The target is SH3 domain-binding glutamic acid-rich-like protein.

Target sequence: MVIKVYFSSVTGIPEVNSRQKLLYSILETKQIKYAIVDVSQDSNKDEKEYMIKYATQSGGTKSQPNPEVPFTPQIFNDGVYCGDYNSFEVANELGTLKEFLKING

Starting antibody Fv, with heavy (HC) and light (LC) chains each numbered sequentially: VH: QVQLQQSGPGLVKPSQTLSLTCGISGDSVTSTFREWNWLRQSPSRGLEWLGRTYYFDRWFNDYAVSMKSRITINPDTSRNQFSLQLNSVTPEDTAVYYCARVLVPDRPSESDNTGVWGRGTLVTVSS VL: QSVLTQPPSASGTPGQRVTISCSGSSSNIGFSNPNWYQQVPGKPPKLLIYYDNKRPSGVSDRFSGSKSGTSASLAISGLQSEDEADYYCEAYDIKSDSDVFGGGTKLTVL

A model of the two together, with the target as the first chain:
Amino acid sequence: MVIKVYFSSVTGIPEVNSRQKLLYSILETKQIKYAIVDVSQDSNKDEKEYMIKYATQSGGTKSQPNPEVPFTPQIFNDGVYCGDYNSFEVANELGTLKEFLKING
Amino acid sequence: QVQLQQSGPGLVKPSQTLSLTCGISGDSVTSTFREWNWLRQSPSRGLEWLGRTYYFDRWFNDYAVSMKSRITINPDTSRNQFSLQLNSVTPEDTAVYYCARVLVPDRPSESDNTGVWGRGTLVTVSS
Amino acid sequence: QSVLTQPPSASGTPGQRVTISCSGSSSNIGFSNPNWYQQVPGKPPKLLIYYDNKRPSGVSDRFSGSKSGTSASLAISGLQSEDEADYYCEAYDIKSDSDVFGGGTKLTVL
């Protein structure tokens, strides 16, 4: 089981950058083990295409509510899509992270 | 140098509210990448995490599932402290209570995680 | 019963290597980054290991952590008399959305 977070180290969108930092803070505070993929790196081109194909939540912002390519962060477990930051935040506040992260057992 | 100073009554009657305060020197309760935790330890239950508060963009609270119905942890930014309130206590809540600061790495691979603990406060719940 | 299971005691002689186990499940150790704490009698716990196997500044490299599957292990090499203490493992448990501790292991240095 591998929780994987897609993010961009070179986003020019303040709201996206804030979401990425907040997600990191929450995951580390809860000691959740995860791997990160920086979609801005050319070496991660295939991973970026995978995220684009399967991330069904756009991660839109106020200024760009319907982006053509999903904004980061996007969260997967063993290749299965979990959701964007907003879905993560709701699950965290409700105490339903196990269901959000699709963890069996 | 960061220090945590606990205060609060050591004796609480059953059904009342246990209230403790943890004062912070050398750091700020509003600093990001900090967890402000309450824990307790007793011979019957061992070491138990009760909950935390932390600030990043806004305040977050996490509470142990066994405590959620009775616990509140609040920051006080003006006094640079954080508090524990535990409602409806019973003798099973008798324990040494600790506050602790835990540093959260600001990058997964580059940050040092150090913990600072208060000295502990024995709270006895008894008639 | 603690969610995380540790042996109640362990022992060794000075200079030896001792390991302390911590057994969990896929909802805690198998999923998260376990920590280890040392508690000398009369003092609060002290963090020894975080992020599976990292040591805070000031913790001797005689202490090492590891994780395999749903179990974590603390190893103490070159055992010294001051290592005599209680040792606790800790992890996040996603079932309860809570941090959970093992029952502790009392290490005796003979």

All structures and binding effects here are computed predictions, not experimental measurements.

## Candidate 1: LC 31, 32 and 97

Problem: With the starting antibody as the template, what does LC F31L/S32D/D97L do across CDR-L1 and CDR-L3?

Solution: Predicted affinity is much lower, and the template stays. LC Phe31 lies against target Met1, Ile32 and Ile103, LC Ser32 grazes the surface, and LC Asp97 forms a salt bridge with target Lys30. The candidate cannot be placed reliably, so its contacts are unknown. Losing the ring or the charge pair could explain the drop.

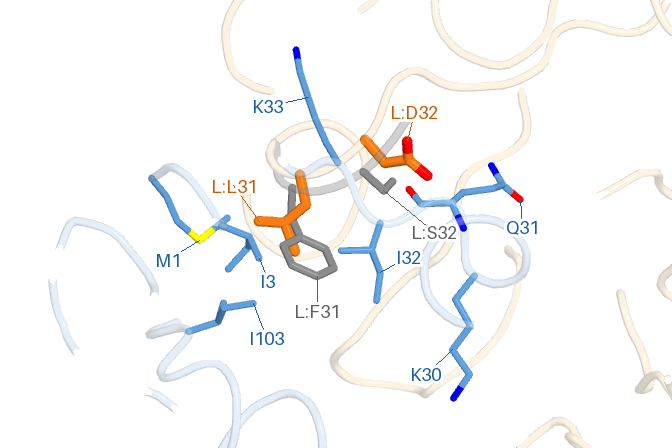
LC F31L/S32D overlaid on the template's pose near target Met1, Ile32 and Ile103, with old side chains gray, new ones orange and target residues blue. These views use one predicted model apiece and draw its polar contacts as dashes; a bond that most other predictions lack is treated as absent in the text.

## Candidate 2: HC 35

Problem: HC E35L trades an acid for a hydrocarbon in CDR-H1. Does it matter?

Solution: Predicted affinity is about the same, and the substitution is not kept. Glutamate and leucine both rest against target Thr29, which suggests that this contact needs no negative charge.

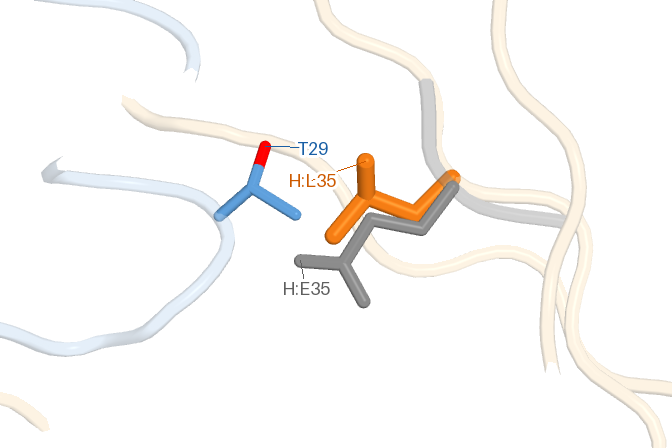
HC E35L beside target Thr29.

## Candidate 3: HC 54 and 56, LC 92

Problem: What follows from changing three aromatics, with HC Y54W/F56L in CDR-H2 and LC Y92A in CDR-L3?

Solution: This is a far poorer predicted binder and is set aside. HC Trp54 adds target Ser25 and Ile26 to the tyrosine's contact with Thr29, while HC Leu56 keeps target Leu22 and Ser25 but loses Lys21. LC Ala92 gives up target Lys30 and Ile32 and meets Gln31 instead. Removing two rings may cost more than enlarging one returns, though the effects cannot be separated.

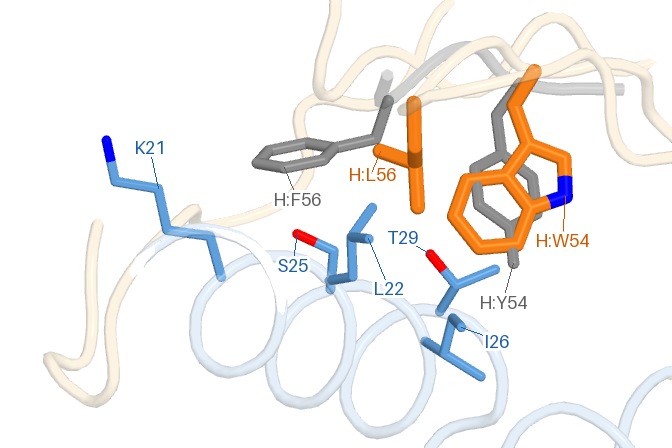
HC Y54W/F56L against target Lys21, Leu22, Ser25, Ile26 and Thr29.

## Candidate 4: LC 31, 51 and 99

Problem: LC F31Y/Y51W/D99G alters all three LC binding loops. How does it fare?

Solution: It is predicted to diminish binding sharply, so the template stands. LC Tyr31 keeps target Met1 and Ile103 but loses Ile32. LC Trp51 adds a hydrogen bond to target Glu28 and reaches Tyr34, while LC Gly99 drops a faint contact with target Gln31. Elsewhere, HC Phe33 and Pro105 lose their interactions with target Tyr24. One possible cause is that a hydroxyl suits the nonpolar patch around LC 31 poorly.

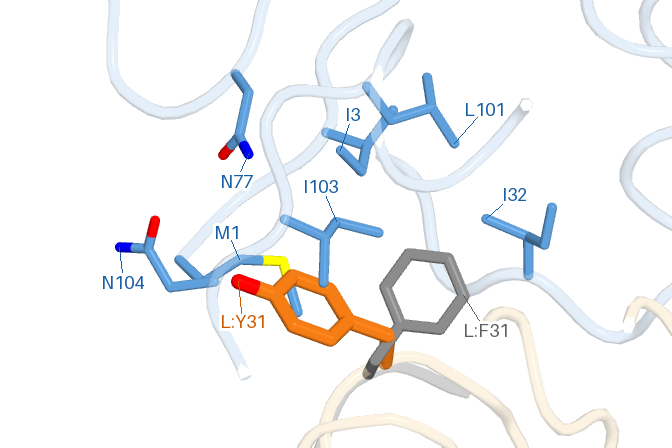
LC F31Y among target Met1, Ile3, Ile32, Leu101 and Ile103.

## Candidate 5: HC 52

Problem: What is the effect of HC R52H alone, in CDR-H2?

Solution: Predicted affinity is lower, and arginine stays. HC Arg52 lies against target Thr29, which histidine only brushes. The shorter side chain probably lacks the reach to sit snugly on this helix.

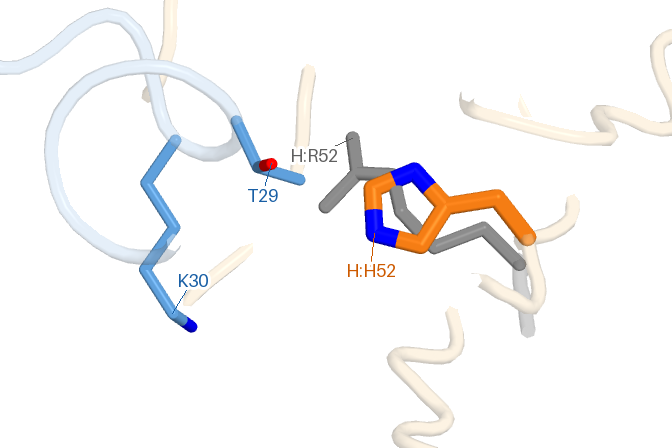
HC R52H near target Thr29 and Lys30.

## Candidate 6: HC 105, LC 26 and 52

Problem: HC P105H and LC S26Y/D52W put aromatic rings into CDR-H3, CDR-L1 and CDR-L2. What would you expect?

Solution: The candidate is a much poorer predicted binder and is dropped. In the template, HC Pro105 hydrogen-bonds through its backbone to target Tyr24, LC Ser26 skims target Asn104, and LC Asp52 pairs with target Lys33. No dependable arrangement emerges for the new complex. The missing salt bridge and added bulk are both plausible causes.

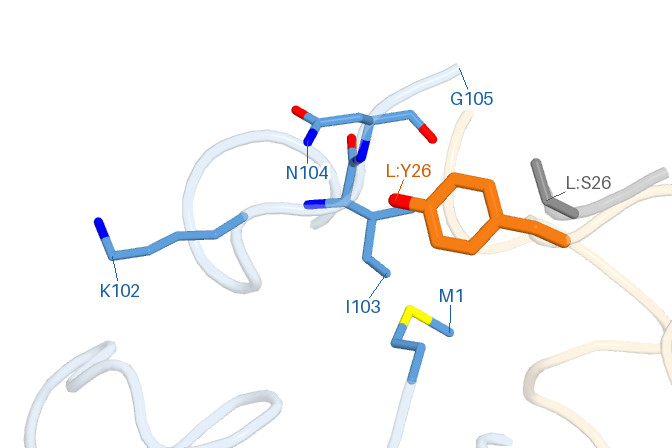
LC S26Y overlaid on the template's pose near target Met1, Ile103, Asn104 and Gly105.

## Candidate 7: HC 58

Problem: HC R58V replaces a long, positive CDR-H2 side chain with a short, neutral one. How does binding respond?

Solution: Predicted affinity hardly moves, and the template is retained. HC Arg58 forms salt bridges with target Glu89 and Glu93, whereas valine makes no lasting contact. Those bridges apparently contribute little overall, perhaps because water satisfies the charges nearly as well.

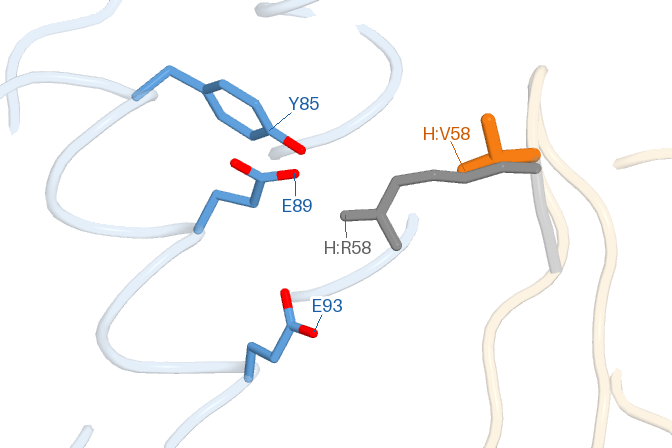
HC R58V with target Tyr85, Glu89 and Glu93.

## Candidate 8: LC 51

Problem: What happens when LC Y51K brings a positive charge into CDR-L2?

Solution: The result is a comparable predicted binder, so tyrosine remains. Its packing against target Glu28 gives way to a salt bridge from lysine. The new attraction may only repay the loss of the ring and the cost of stripping water from the charges.

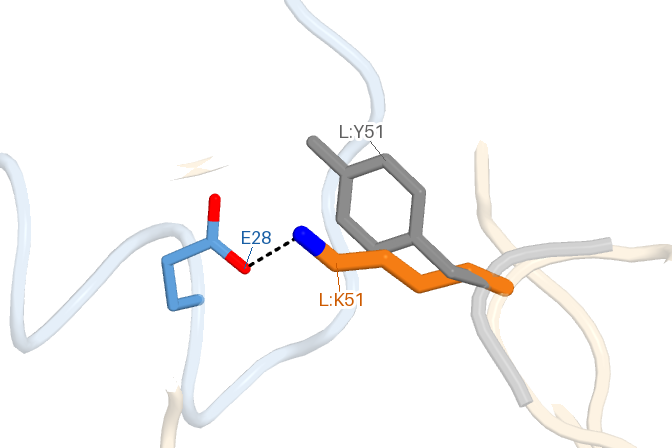
LC Y51K beside target Glu28.

## Candidate 9: LC 97

Problem: LC D97E lengthens a CDR-L3 acid by one methylene group. What does that do?

Solution: It is predicted to diminish binding greatly, and aspartate stays. LC Asp97 pairs with target Lys30, but glutamate instead lies against target Gly95 and hydrogen-bonds to the backbone of Thr96 and Leu97. HC Phe33 and Pro105 also lose their interactions with target Tyr24. Since the charge is unchanged, its exact placement seems to be what counts.

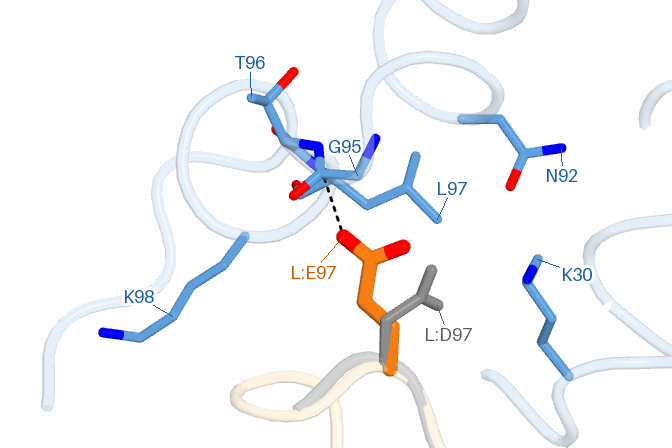
LC D97E with target Lys30, Gly95, Thr96 and Leu97.

## Candidate 10: LC 33

Problem: In CDR-L1, LC N33L swaps an amide for a nonpolar group of similar size. Which way does the prediction go?

Solution: Predicted affinity is higher, and this becomes the template. Both residues hydrogen-bond with target Gln31 through the backbone and lean on target Lys33, so local contacts do not explain the gain. Small shifts elsewhere may contribute: HC Phe33 moves from target Tyr24 to Ser25, and HC Phe56 exchanges target Lys21 for Ile26.

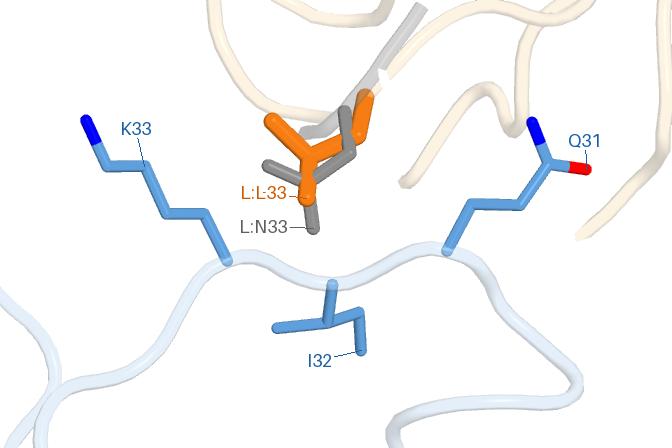
LC N33L alongside target Gln31, Ile32 and Lys33.

## Candidate 11: HC 57, LC 32 and 92

Problem: How does the template take HC D57Y in CDR-H2 together with LC S32A/Y92F, which removes two hydroxyls?

Solution: The combination is a poorer predicted binder and is not adopted. HC Tyr57 keeps contact with target Leu22 and removes a negative charge near target Glu89. LC Phe92 still meets target Lys30 and Ile32, but LC Ala32 only grazes target Gln31, where serine sits closely. The loss of either hydroxyl might outweigh any relief from repulsion.

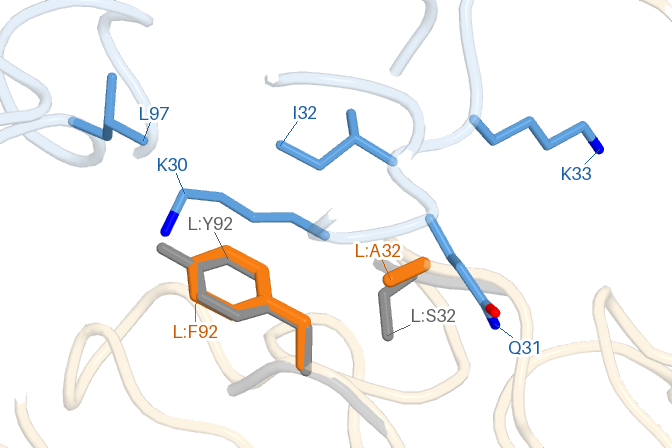
LC S32A/Y92F near target Lys30, Gln31, Ile32 and Lys33.

## Candidate 12: HC 35 again

Problem: With LC Leu33 now in place, what does HC E35L do?

Solution: Predicted binding is essentially unchanged, and so the template stays. Leucine again takes over glutamate's contact with target Thr29. The same result in two backgrounds strengthens the inference that this charge is dispensable.

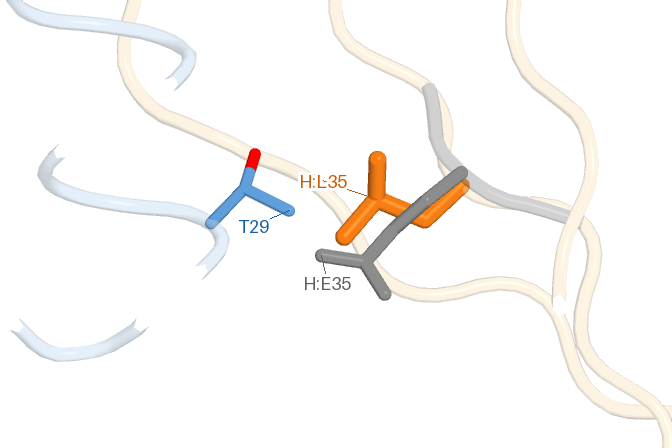
HC E35L next to target Thr29.

## Candidate 13: HC 58, LC 31 and 92

Problem: Suppose HC R58F in CDR-H2 joins LC F31L/Y92P in CDR-L1 and CDR-L3. What results?

Solution: Predicted affinity is far lower, and nothing carries forward. The substitutions remove the HC Arg58 salt bridges, the LC Phe31 ring on target Met1, Ile3, Ile32 and Ile103, and the LC Tyr92 ring on target Lys30 and Ile32. The modelled complex is too uncertain to show new contacts. Because HC R58V is tolerated, suspicion falls mainly on the LC changes, where proline could also distort its loop.

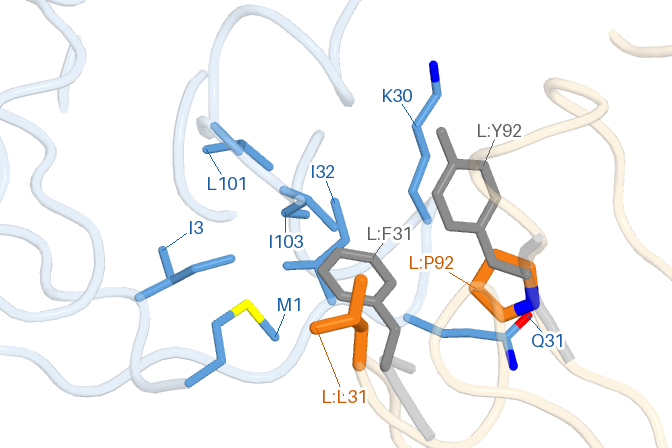
LC F31L/Y92P overlaid on the template's pose near target Ile3, Lys30, Ile32 and Ile103.

## Candidate 14: HC 57

Problem: What does HC D57Y do on its own?

Solution: It gives a similar predicted binder and is left out. Aspartate touches target Leu22 and sits near the like charge of Glu89, while tyrosine here rests on target Ser18. That repulsion therefore seems minor, and the loss in candidate 11 probably involves its LC substitutions.

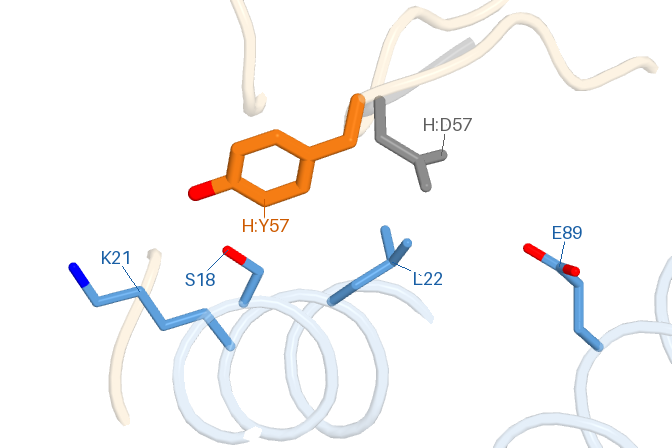
HC D57Y with target Ser18, Lys21, Leu22 and Glu89.

## Candidate 15: HC 35, LC 33 and 94

Problem: HC E35S with LC L33N/I94V shortens side chains in CDR-H1 and CDR-L3 and restores the CDR-L1 asparagine. What is the net effect?

Solution: The set is predicted to boost binding and becomes the template. HC Ser35 only skims target Thr29, where glutamate makes fuller contact. LC Asn33 keeps the backbone pairing with target Gln31. LC Val94 holds target Leu97 and Lys98 and adds Ile103, although isoleucine also reaches all of these in the starting antibody. Since LC L33N undoes an earlier gain, the benefit probably comes from one or both smaller side chains, but the contacts do not say which.

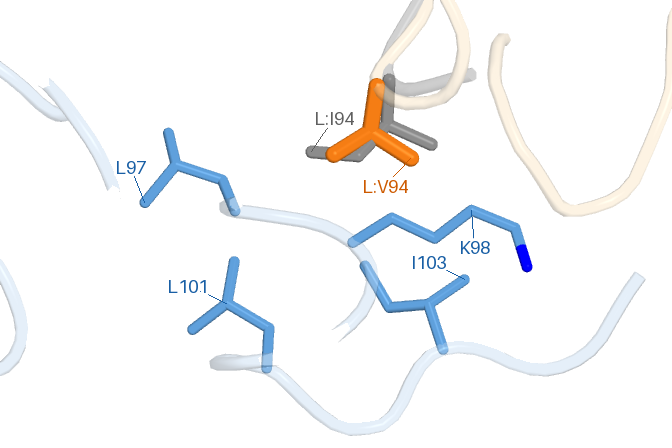
LC I94V against target Leu97, Lys98, Leu101 and Ile103.

## Candidate 16: LC 31, 32 and 94

Problem: LC F31Y/S32L/V94I enlarges three side chains across CDR-L1 and CDR-L3. How does it compare?

Solution: It is a much poorer predicted binder, so the template holds. LC Tyr31 keeps target Ile103 and picks up Met1, but loses Ile3, Ile32 and Leu101. LC Leu32 now presses on target Ile32, which serine only brushes, and LC Ile94 has the same partners as valine. Target Lys33 loses its packing with LC Asn33 and its salt bridge with LC Asp52. A disturbed CDR-L1 fit is the likeliest explanation.

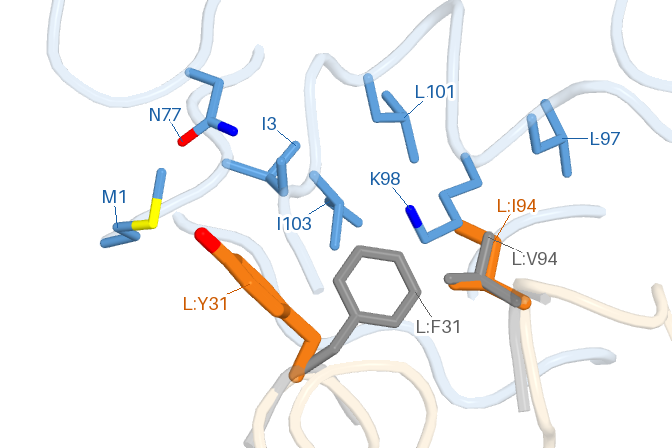
LC F31Y/V94I among target Met1, Ile3, Leu97, Leu101 and Ile103.

## Candidate 17: HC 107

Problem: What comes of placing an aromatic ring in CDR-H3 with HC R107Y?

Solution: Predicted affinity stays roughly level, and arginine is retained. HC Arg107 has no persistent partner, whereas tyrosine lies against target Tyr24. An added contact does not necessarily bring a predicted gain.

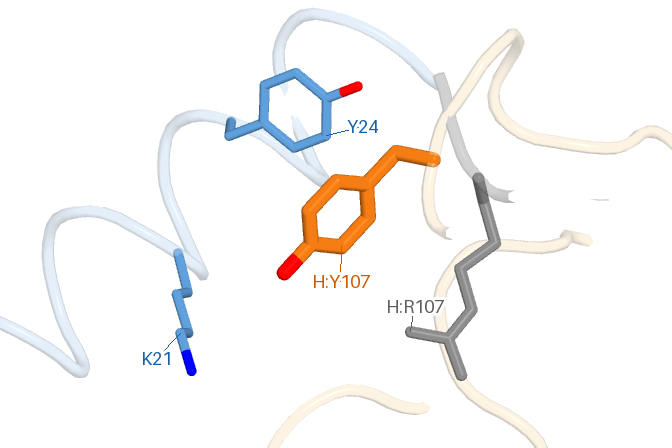
HC R107Y near target Lys21 and Tyr24.

## What the target wants

Candidate 15 is the best design overall. It is a better predicted binder than the starting antibody, differs from it only by HC E35S and LC I94V, and has a confidently modelled interface.

Final sequence: VH: QVQLQQSGPGLVKPSQTLSLTCGISGDSVTSTFRSWNWLRQSPSRGLEWLGRTYYFDRWFNDYAVSMKSRITINPDTSRNQFSLQLNSVTPEDTAVYYCARVLVPDRPSESDNTGVWGRGTLVTVSS VL: QSVLTQPPSASGTPGQRVTISCSGSSSNIGFSNPNWYQQVPGKPPKLLIYYDNKRPSGVSDRFSGSKSGTSASLAISGLQSEDEADYYCEAYDVKSDSDVFGGGTKLTVL

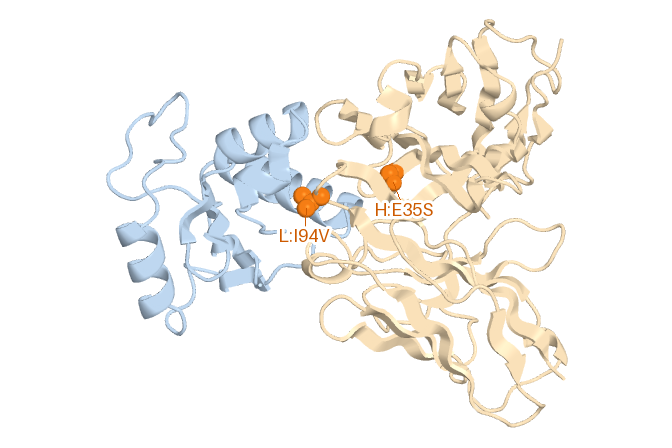
The whole final complex, with the target pale blue, the binder pale orange, and HC E35S and LC I94V as orange spheres.

The predictions favor a closely fitted LC, with phenylalanine at LC 31 on the nonpolar patch of target Ile3, Ile32, Leu101 and Ile103, and tyrosine at LC 92 against target Lys30 and Ile32. They also favor aspartates at LC 97 and 52, facing target Lys30 and Lys33 respectively. Of these four positions, only LC 97 is tested alone. Near target Thr29, arginine is preferred to histidine at HC 52. Serine at HC 35 and valine at LC 94 are favored together, while LC 33 keeps its backbone pairing as either asparagine or leucine.

Predicted affinity is largely indifferent to the single substitutions tried at HC 57, 58 and 107 and LC 51, even when they make or break salt bridges. The predictions argue against lengthening LC Asp97 or shortening HC Arg52 and, on the evidence of combined substitutions, against replacing LC Phe31, Asp52 or Tyr92.